Designing a nanobody against a PPPDE domain-containing protein

The target is a PPPDE domain-containing protein from the fungal family Herpotrichiellaceae, and the sequence here may be just one domain of it. The binding site is mostly helical, with some neighbouring loop residues.

Target sequence: MAMMTVYEVQYTRLPAFHAAIYIQRDEAGGLLYHAVGSGVAGFQYEACATKRPQKTRSFYRMWPKGRVAVQDLPRVDLICQEVPVPRVQMVSGVHIQRDCRHWVYEALKDLRAAGVLQEISQKQ

Starting nanobody sequence: EVQLVESGGGQVETGGSLRLSCQASGSLSVLYFVAWFRQRPGKEREFVATISIRSGTTTYGSSVKGRFTISRDNAKSTVYLQMNSLKPEDTAVYYCYAFARGFDSWGQGTQVTVSS

Computed backbone of the complex, before any changes:
């Protein structure tokens, strides 16, 4: 079963970083999964093809988060589609702002729970 | 935890139709989506169709779009795959898959065989 590495990737987007899930498919690049937009305009989920993140001018850094089997790629998209996109939330009368990094954390958690995202050595 | 039982597979001639059923052991409302996958002989498992329980949105794999229809009956806790204009290339084991936060489930699979 062919396996692909899954990364969290960050790009510079002042005043903060934009975060996404990246799956390397081949030498030219792979697939990117992220929540795009802003708190004012709203966020939307997007999955798209991309060149290797290191080839992007705004690339900041990336880390491996696990591996996924090629046959499971459709489940990555299906599961990520159901992760709530960031929005302003009221919690006990306080506005809490979530962003794309929270989305990435929740998406990776759901992918692990489904057994789609398989562990790699934490010392790698 | 939700268990899934597929039924409705069998043998059919080219151009024929079959309806697969996937019955869930509990209410569909606890699920985020239900999908059908298939594994053709000698091939990797591939996506066929999905229905979001939360939004009702359906999506299809390119090889089946226009021929297959996914639907649900909430009262029966069942998701269907209506397969029309079947081709020999549709011969596969069809699997139902359900996802919710905190768990997922696969059915046992049902064989569909399309003869020339």
């Amino acid at each position: 079963m062919a396996m692909m590495t899954v990364y969290e990737v960050q790009y510079t987007r002042l005043p903060a970083f934009h975060a996404a899930i990246y799956i390397q498919r081949d030498e030219a690049g792979g697939l990117l999964y992220h929540a795009v937009g802003s708190g004012v305009a709203g966020f939307q989920y997007e999955a798209c093809a991309t060149k290797r993140p290191q080839k992007t001018r705004s690339f900041y850094r990336m880390w491996p988060k696990g591996r996924v089997a090629v046959q499971d790629l459709p489940r990555v998209d299906l599961i990520c589609q159901e992760v709530p996109v960031p929005r302003v939330q009221m919690v006990s009368g306080v506005h809490i702002q979530r962003d794309c990094r929270h989305w990435v954390y929740e998406a990776l958690k759901d992918l692990r729970a489904a057994g789609v995202l398989q562990e790699i050595s934490q010392k790698q | 935890e939700v268990q899934l039982v597929e039924s409705g597979g069998g043998q059919v001639e080219t151009g024929g139709s079959l309806r697969l059923s996937c019955q869930a052991s509990g209410s569909l409302s606890v699920l985020y989506f239900v999908a059908w996958f298939r594994q053709r002989p000698g091939k990797e498992r591939e996506f066929v169709a999905t229905i979001s329980i939360r939004s009702g949105t359906t999506t299809y794999g390119s090889s089946v779009k226009g021929r297959f229809t996914i639907s649900r009956d909430n009262a029966k806790s069942t998701v269907y795959l209506q397969m029309n204009s079947l081709k020999p290339e549709d011969t596969a084991v069809y699997y139902c898959y359900a996802f919710a936060r905190g768990f997922d489930s696969w059915g046992q699979g049902t064989q569909v065989t399309v003869s020339s």

Residues are numbered sequentially along each chain, not by an antibody scheme. On the target, nonpolar P74, L78, I79 and A114 lie among positively charged R75 and acidic D72, E82, E106 and D110. The nanobody meets this surface with its three CDR loops and with framework residues such as F37, F47 and W106.

All structures and outcomes here are computed predictions, and none has been measured in an experiment. Each design is made from the running best and compared with it, and every substitution is in the binder.

1. Q: What is the predicted verdict on T57S+F99Y+F103Y? A: Beneficial, and this design becomes the running best. In CDR3, F99 packs against the target's I79, D110 and A114, while Y99 keeps only I79. Positions 57 in CDR2 and 103 in CDR3 make no lasting contact before or after. Elsewhere, the backbone of binder R45 gains a hydrogen bond to target Q71. The substitutions come together, so none can take the credit alone.

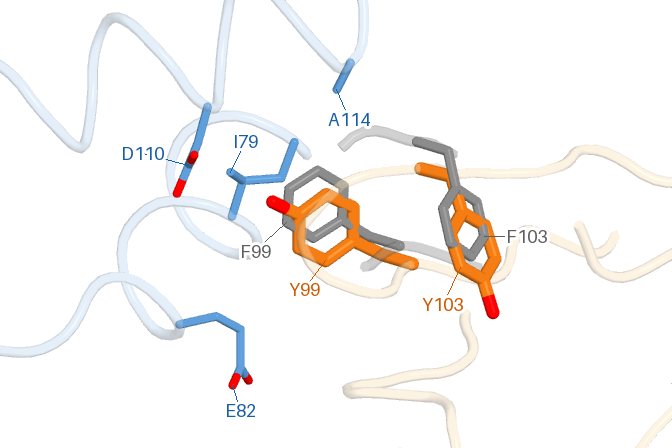
F99Y and F103Y with target I79, E82, D110 and A114; in the close-ups, old side chains are gray, new ones orange and target residues blue. In every panel, a dashed line is a polar contact in that particular model; the discussion ignores those that don't recur across predictions.

2. Q: Would Y97D be a predicted gain or loss for binding? A: A large loss. Y97 in CDR3 both lies against the target's R75 and hydrogen-bonds to it. With aspartate there, the nanobody cannot be placed on the target with confidence. An acid might seem a natural partner for arginine, but this short side chain probably lacks the reach and broad face of tyrosine.

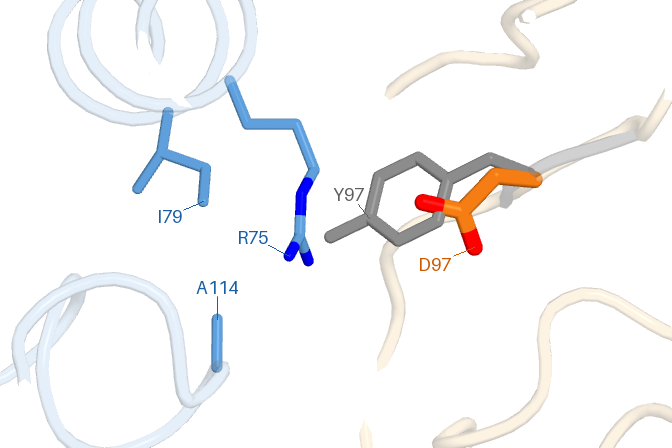
Y97D, laid onto the earlier design's pose, with target R75, I79 and A114.

3. Q: How would you summarise the modelled consequence of F33L+A35W+Y99V? A: Greatly reduced binding, with no reliable pose. In the running best, F33 in CDR1 rests on target L78, I79 and E82, nearby A35 only grazes L78, and Y99 rests on I79. The design removes aromatic rings from the interface and puts a bulky one where alanine sat. Lost packing or crowding could be responsible, and the effects cannot be separated.

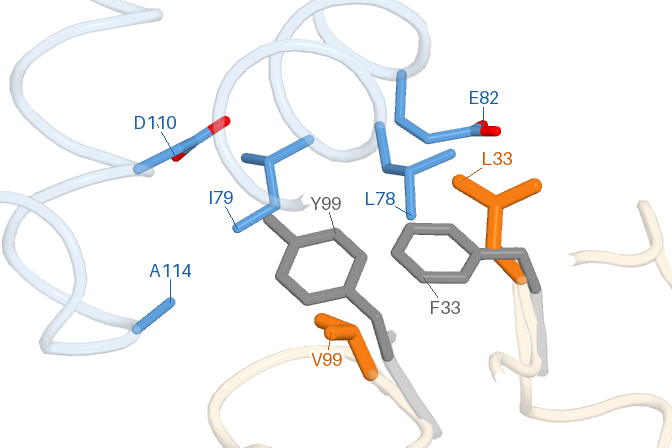
F33L and Y99V, laid onto the earlier design's pose, with target L78, I79, E82, D110 and A114.

4. Q: How does F33W affect the computed favourability of binding? A: It goes down sharply. Phenylalanine at this CDR1 position covers the target's L78, I79 and E82, whereas tryptophan gives no convincing binding arrangement. Both are aromatic, which suggests that the space against this helix is sensitive to the size and shape of the ring.

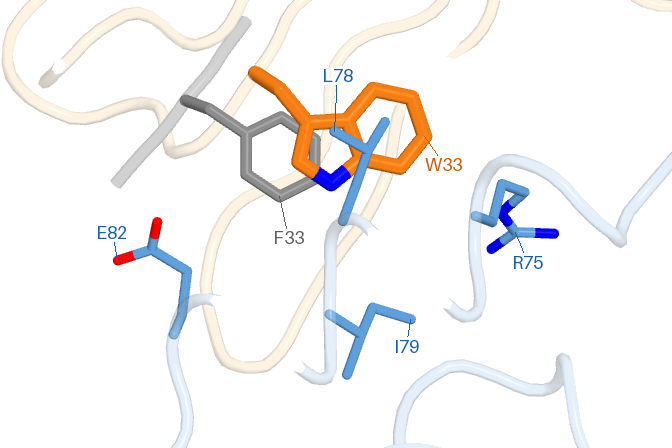
F33W with target R75, L78, I79 and E82.

5. Q: Is the F33Y+T50V+R101F variant predicted to lose, keep or gain affinity? A: It is predicted to lose a great deal, and its placement becomes uncertain. The design adds a hydroxyl to the ring lying on target L78, I79 and E82, and takes one from T50 in CDR2, which touches L78. It also removes the charge that lets R101 in CDR3 form salt bridges with target E106 and D110. This design alone cannot show which change matters.

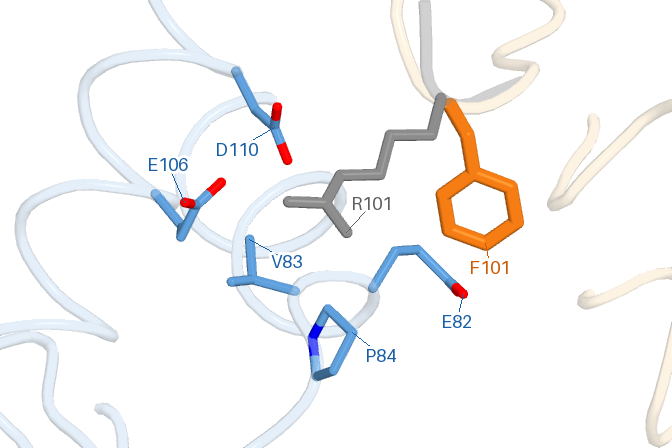
R101F, laid onto the earlier design's pose, with target E82, V83, P84, E106 and D110.

6. Q: Would A100R strengthen or weaken the modelled grip on the target? A: It strengthens it, and A100R is carried forward. Neither alanine nor arginine at this CDR3 position makes steady contact with the target, and the backbone hydrogen bond from binder R45 to target Q71 disappears. The contacts do not explain the gain.

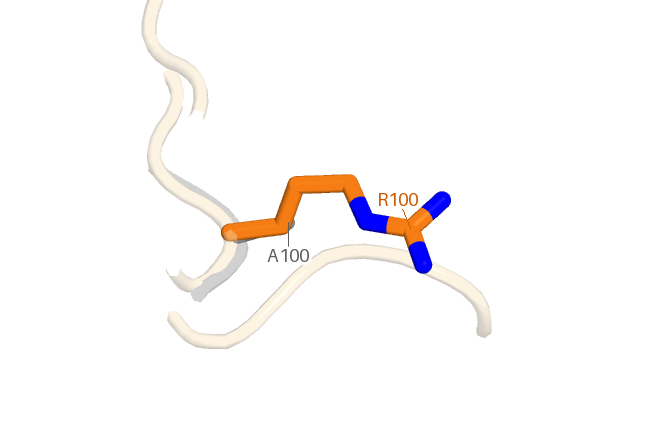
A100R, with no target residue close enough to be drawn.

7. Q: What is the computed verdict on R101G? A: Detrimental, so the running best keeps arginine. R101 packs against the target's D110 and forms a salt bridge with it, while glycine makes no lasting contact. Binder R45 also stops packing against target Q71. The likely cost is the missing charge pair, and glycine may also loosen CDR3.

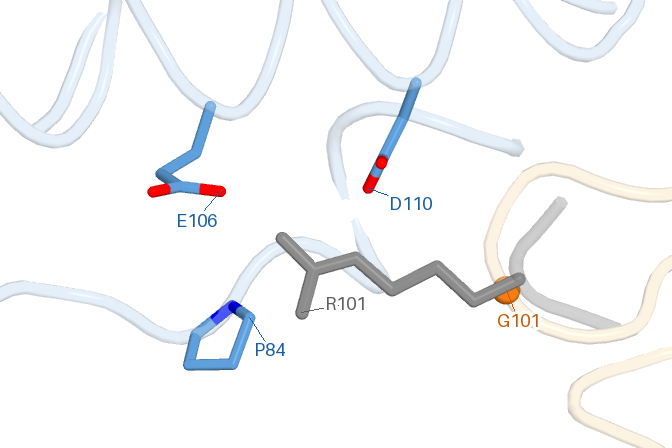
R101G with target P84, E106 and D110.

8. Q: Is D104N expected to be a gain or a loss for binding? A: A gain, and it joins the running best. D104 in CDR3 forms a salt bridge with target R75. Asparagine, similar in size but neutral, hydrogen-bonds to R75 instead and also packs against target A114. An amide may suit this spot because it can partner the arginine without holding a charge beside a nonpolar residue.

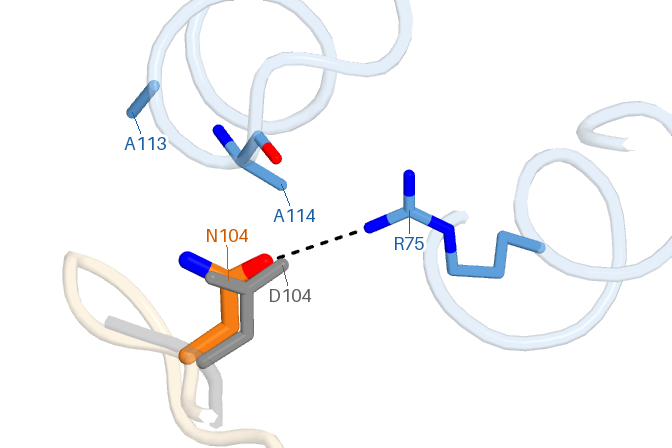
D104N with target R75, A113 and A114.

9. Q: In short, what does F33Y alone do to predicted binding? A: It greatly reduces it. The packing of F33 on target L78, I79 and E82 gives way to a complex with no dependable pose. Only a hydroxyl is added, so the site seems short of room for it, or of a polar partner. This substitution could account for the result of design 5, leaving the effects of T50V and R101F unknown.

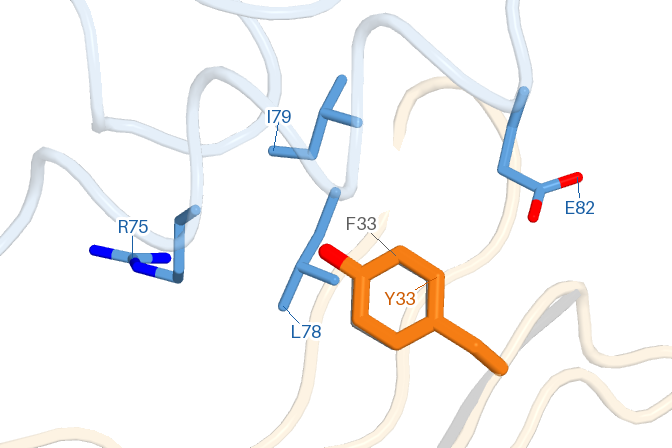
F33Y, laid onto the earlier design's pose, with target R75, L78, I79 and E82.

10. Q: What happens to the modelled favourability of binding with Y99E? A: It falls steeply, and no trustworthy pose emerges. In the current running best, Y99 in CDR3 lies against both I79 and E82 of the target. Glutamate gives up the ring and would bring a negative charge close to E82, and either change could plausibly hurt.

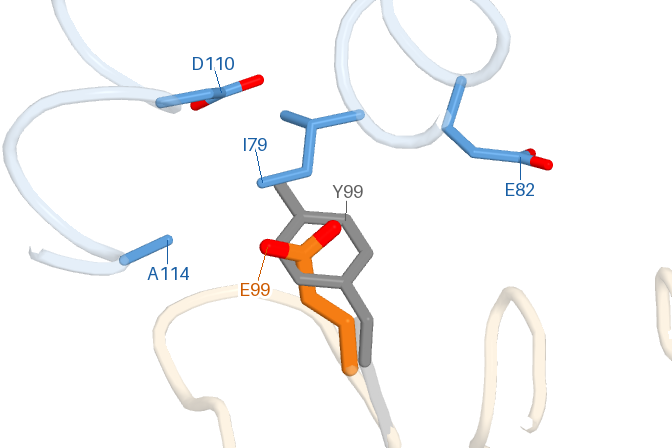
Y99E, laid onto the earlier design's pose, with target I79, E82, D110 and A114.

11. Q: Where does predicted affinity go in the Y97I variant? A: Far down, with the nanobody's position left in doubt. Isoleucine is hydrophobic, but it offers neither the flat ring that Y97 lays against target R75 nor the hydroxyl for hydrogen bonding. Together with Y97D, this suggests that neither charge nor nonpolar bulk can stand in for tyrosine here.

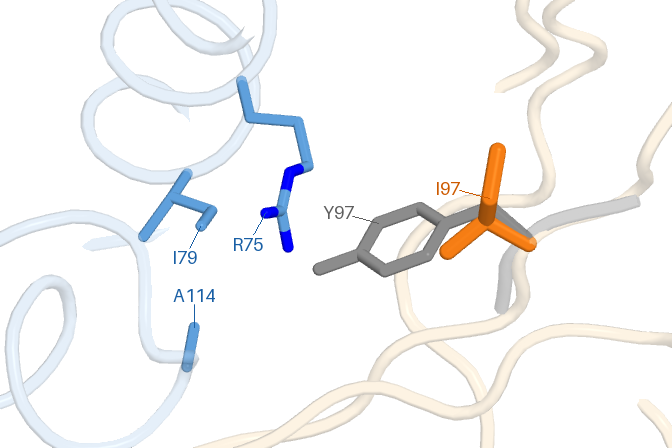
Y97I, laid onto the earlier design's pose, with target R75, I79 and A114.

12. Q: Would Y99L tighten or loosen the predicted grip? A: It loosens it greatly. Leucine might be expected to suit the target's I79, yet the packing of Y99 on I79 and E82 is replaced by no well-defined pose. Since leucine is uncharged, repulsion is probably not the whole story behind Y99E, and the aromatic ring itself appears to matter.

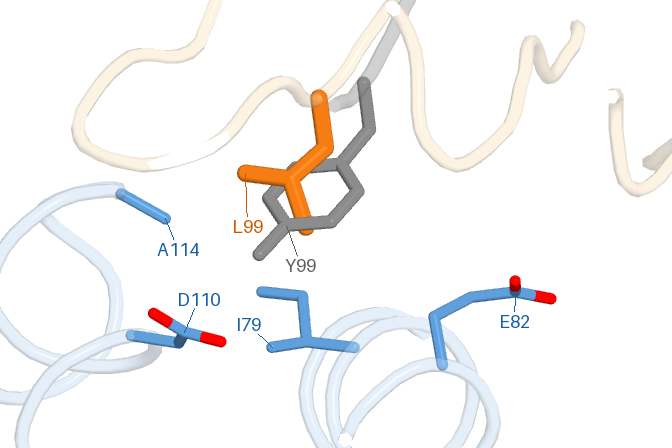
Y99L with target I79, E82, D110 and A114.

13. Q: And the modelled verdict on Y99T? A: Strongly detrimental. Threonine keeps a hydroxyl, but on a short, branched side chain that probably cannot span target I79 and E82 as tyrosine does. The nanobody again finds no secure placement.

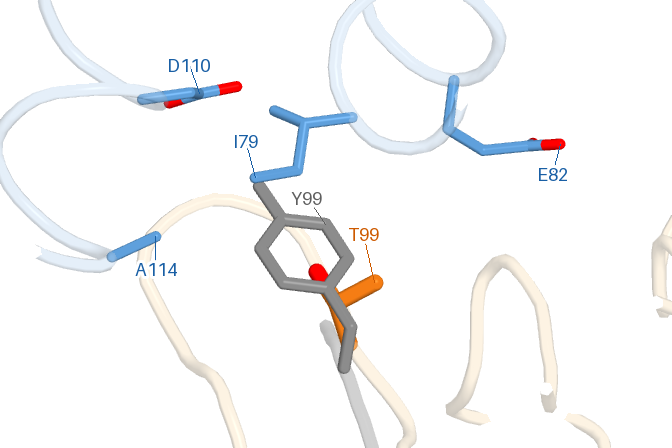
Y99T with target I79, E82, D110 and A114.

14. Q: Does N104M come out as a gain or a loss in predicted binding? A: A large loss. Methionine still packs against target A114, but it gives up the hydrogen bond that asparagine makes to R75. Binder R45 also loses its packing on target Q71. Nonpolar contact alone seems insufficient at position 104, which apparently needs a polar group facing the arginine.

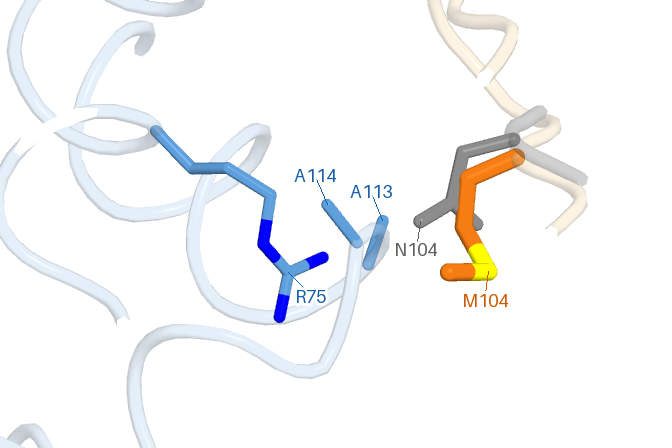
N104M with target R75, A113 and A114.

15. Q: How can the computed effect of Y32A be summed up? A: Enhanced binding, and the design becomes the running best. Alanine at this CDR1 position still touches target E82, as tyrosine did. Binder R101 gains packing on E82 and loses it on D110, while binder R54 in CDR2 loses its salt bridge with E82. Removing the ring may let the loops settle differently around E82, though this mixed exchange does not clearly explain the gain.

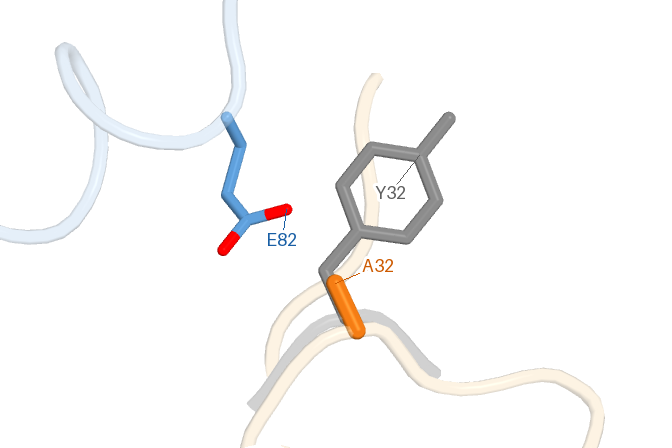
Y32A with target E82.

16. Q: How is the predicted favourability of binding affected by N104Q? A: It is essentially unaffected, and the running best keeps asparagine. Glutamine preserves the hydrogen bond to target R75 and the packing on A114, and it also hydrogen-bonds to the backbone of A114. That addition brings no clear benefit, perhaps because a longer side chain costs more to hold still. Either amide seems to suit the position.

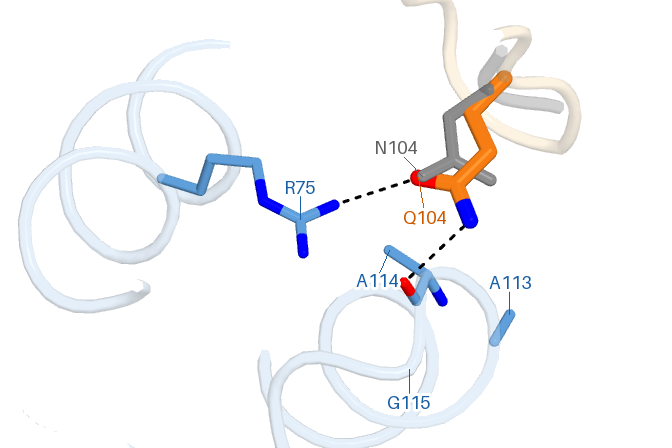
N104Q with target R75, A113, A114 and G115.

17. Q: Is affinity expected to fall, hold or rise in the Y99S variant? A: It is expected to fall a long way, with no credible pose. Serine is probably too small to cover target I79 and E82 as Y99 does. Acidic, aliphatic and small polar replacements have now all fared badly here, which points to a need for an aromatic ring.

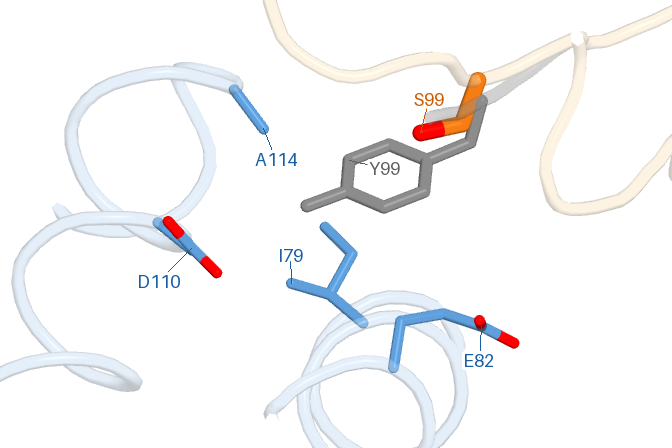
Y99S, laid onto the earlier design's pose, with target I79, E82, D110 and A114.

18. Q: What would A32K+R101K+N104E do to the modelled grip? A: Weaken it greatly. K32 touches target E82, as alanine did. K101 keeps the salt bridge to D110 and packs against it, but loses the arginine's packing on E82 and P84. E104 trades the hydrogen bond to R75 for a salt bridge and leaves A114. Binder G102 gains a backbone-to-backbone hydrogen bond with target A114, but binder Y97 loses its hydrogen bond to R75 and binder R45 no longer packs on Q71. An acid at 104 faring poorly would fit design 8, although no single substitution can be blamed.

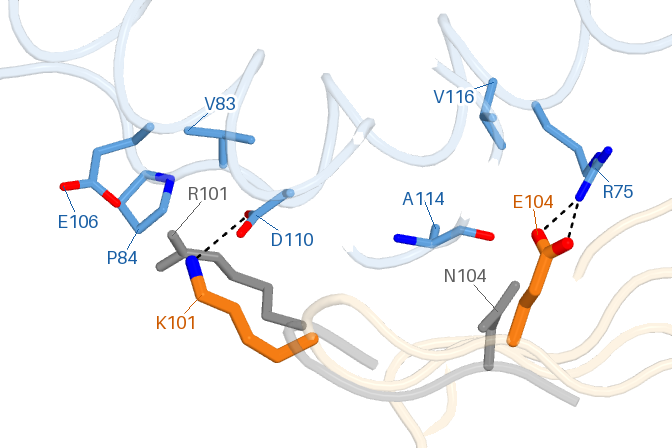
R101K and N104E with target R75, V83, P84, E106, D110, A114 and V116.

The best design overall is design 15, which carries Y32A+T57S+F99Y+A100R+F103Y+D104N. It is predicted to bind far better than the starting nanobody, and its interface is modelled with confidence.

Final nanobody sequence: EVQLVESGGGQVETGGSLRLSCQASGSLSVLAFVAWFRQRPGKEREFVATISIRSGSTTYGSSVKGRFTISRDNAKSTVYLQMNSLKPEDTAVYYCYAYRRGYNSWGQGTQVTVSS

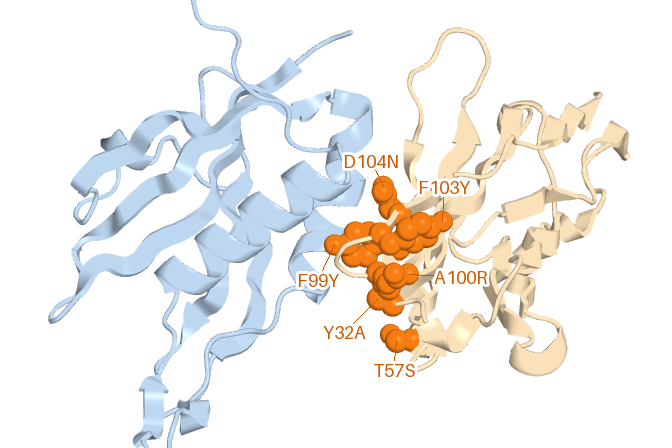
The whole final complex, with the target pale blue, the binder pale orange and the side chains that differ from the start as orange spheres.

What does this target want from a binder? The predictions favor aromatic side chains against the helix bearing its R75, L78, I79 and E82. Binder position 33 does best as phenylalanine, position 97 as tyrosine against R75, and position 99 as an aromatic residue, with tyrosine covering I79 and E82 in the final design. Binder F37, F47, T50 and W106 add packing on P74, R75 and L78, while E44 and R45 engage Q71 and D72, though none of these is varied on its own.

Around that core, the predictions favor arginine at binder position 101 to pair with target D110, and a neutral amide at 104 to hydrogen-bond to R75 while touching A114. Alanine does better than tyrosine at 32, and arginine helps at 100 for reasons the contacts do not reveal. The predictions argue against enlarging the ring at 33, removing the rings at 97 or 99, stripping the side chain from 101, or putting a nonpolar or acidic residue at 104.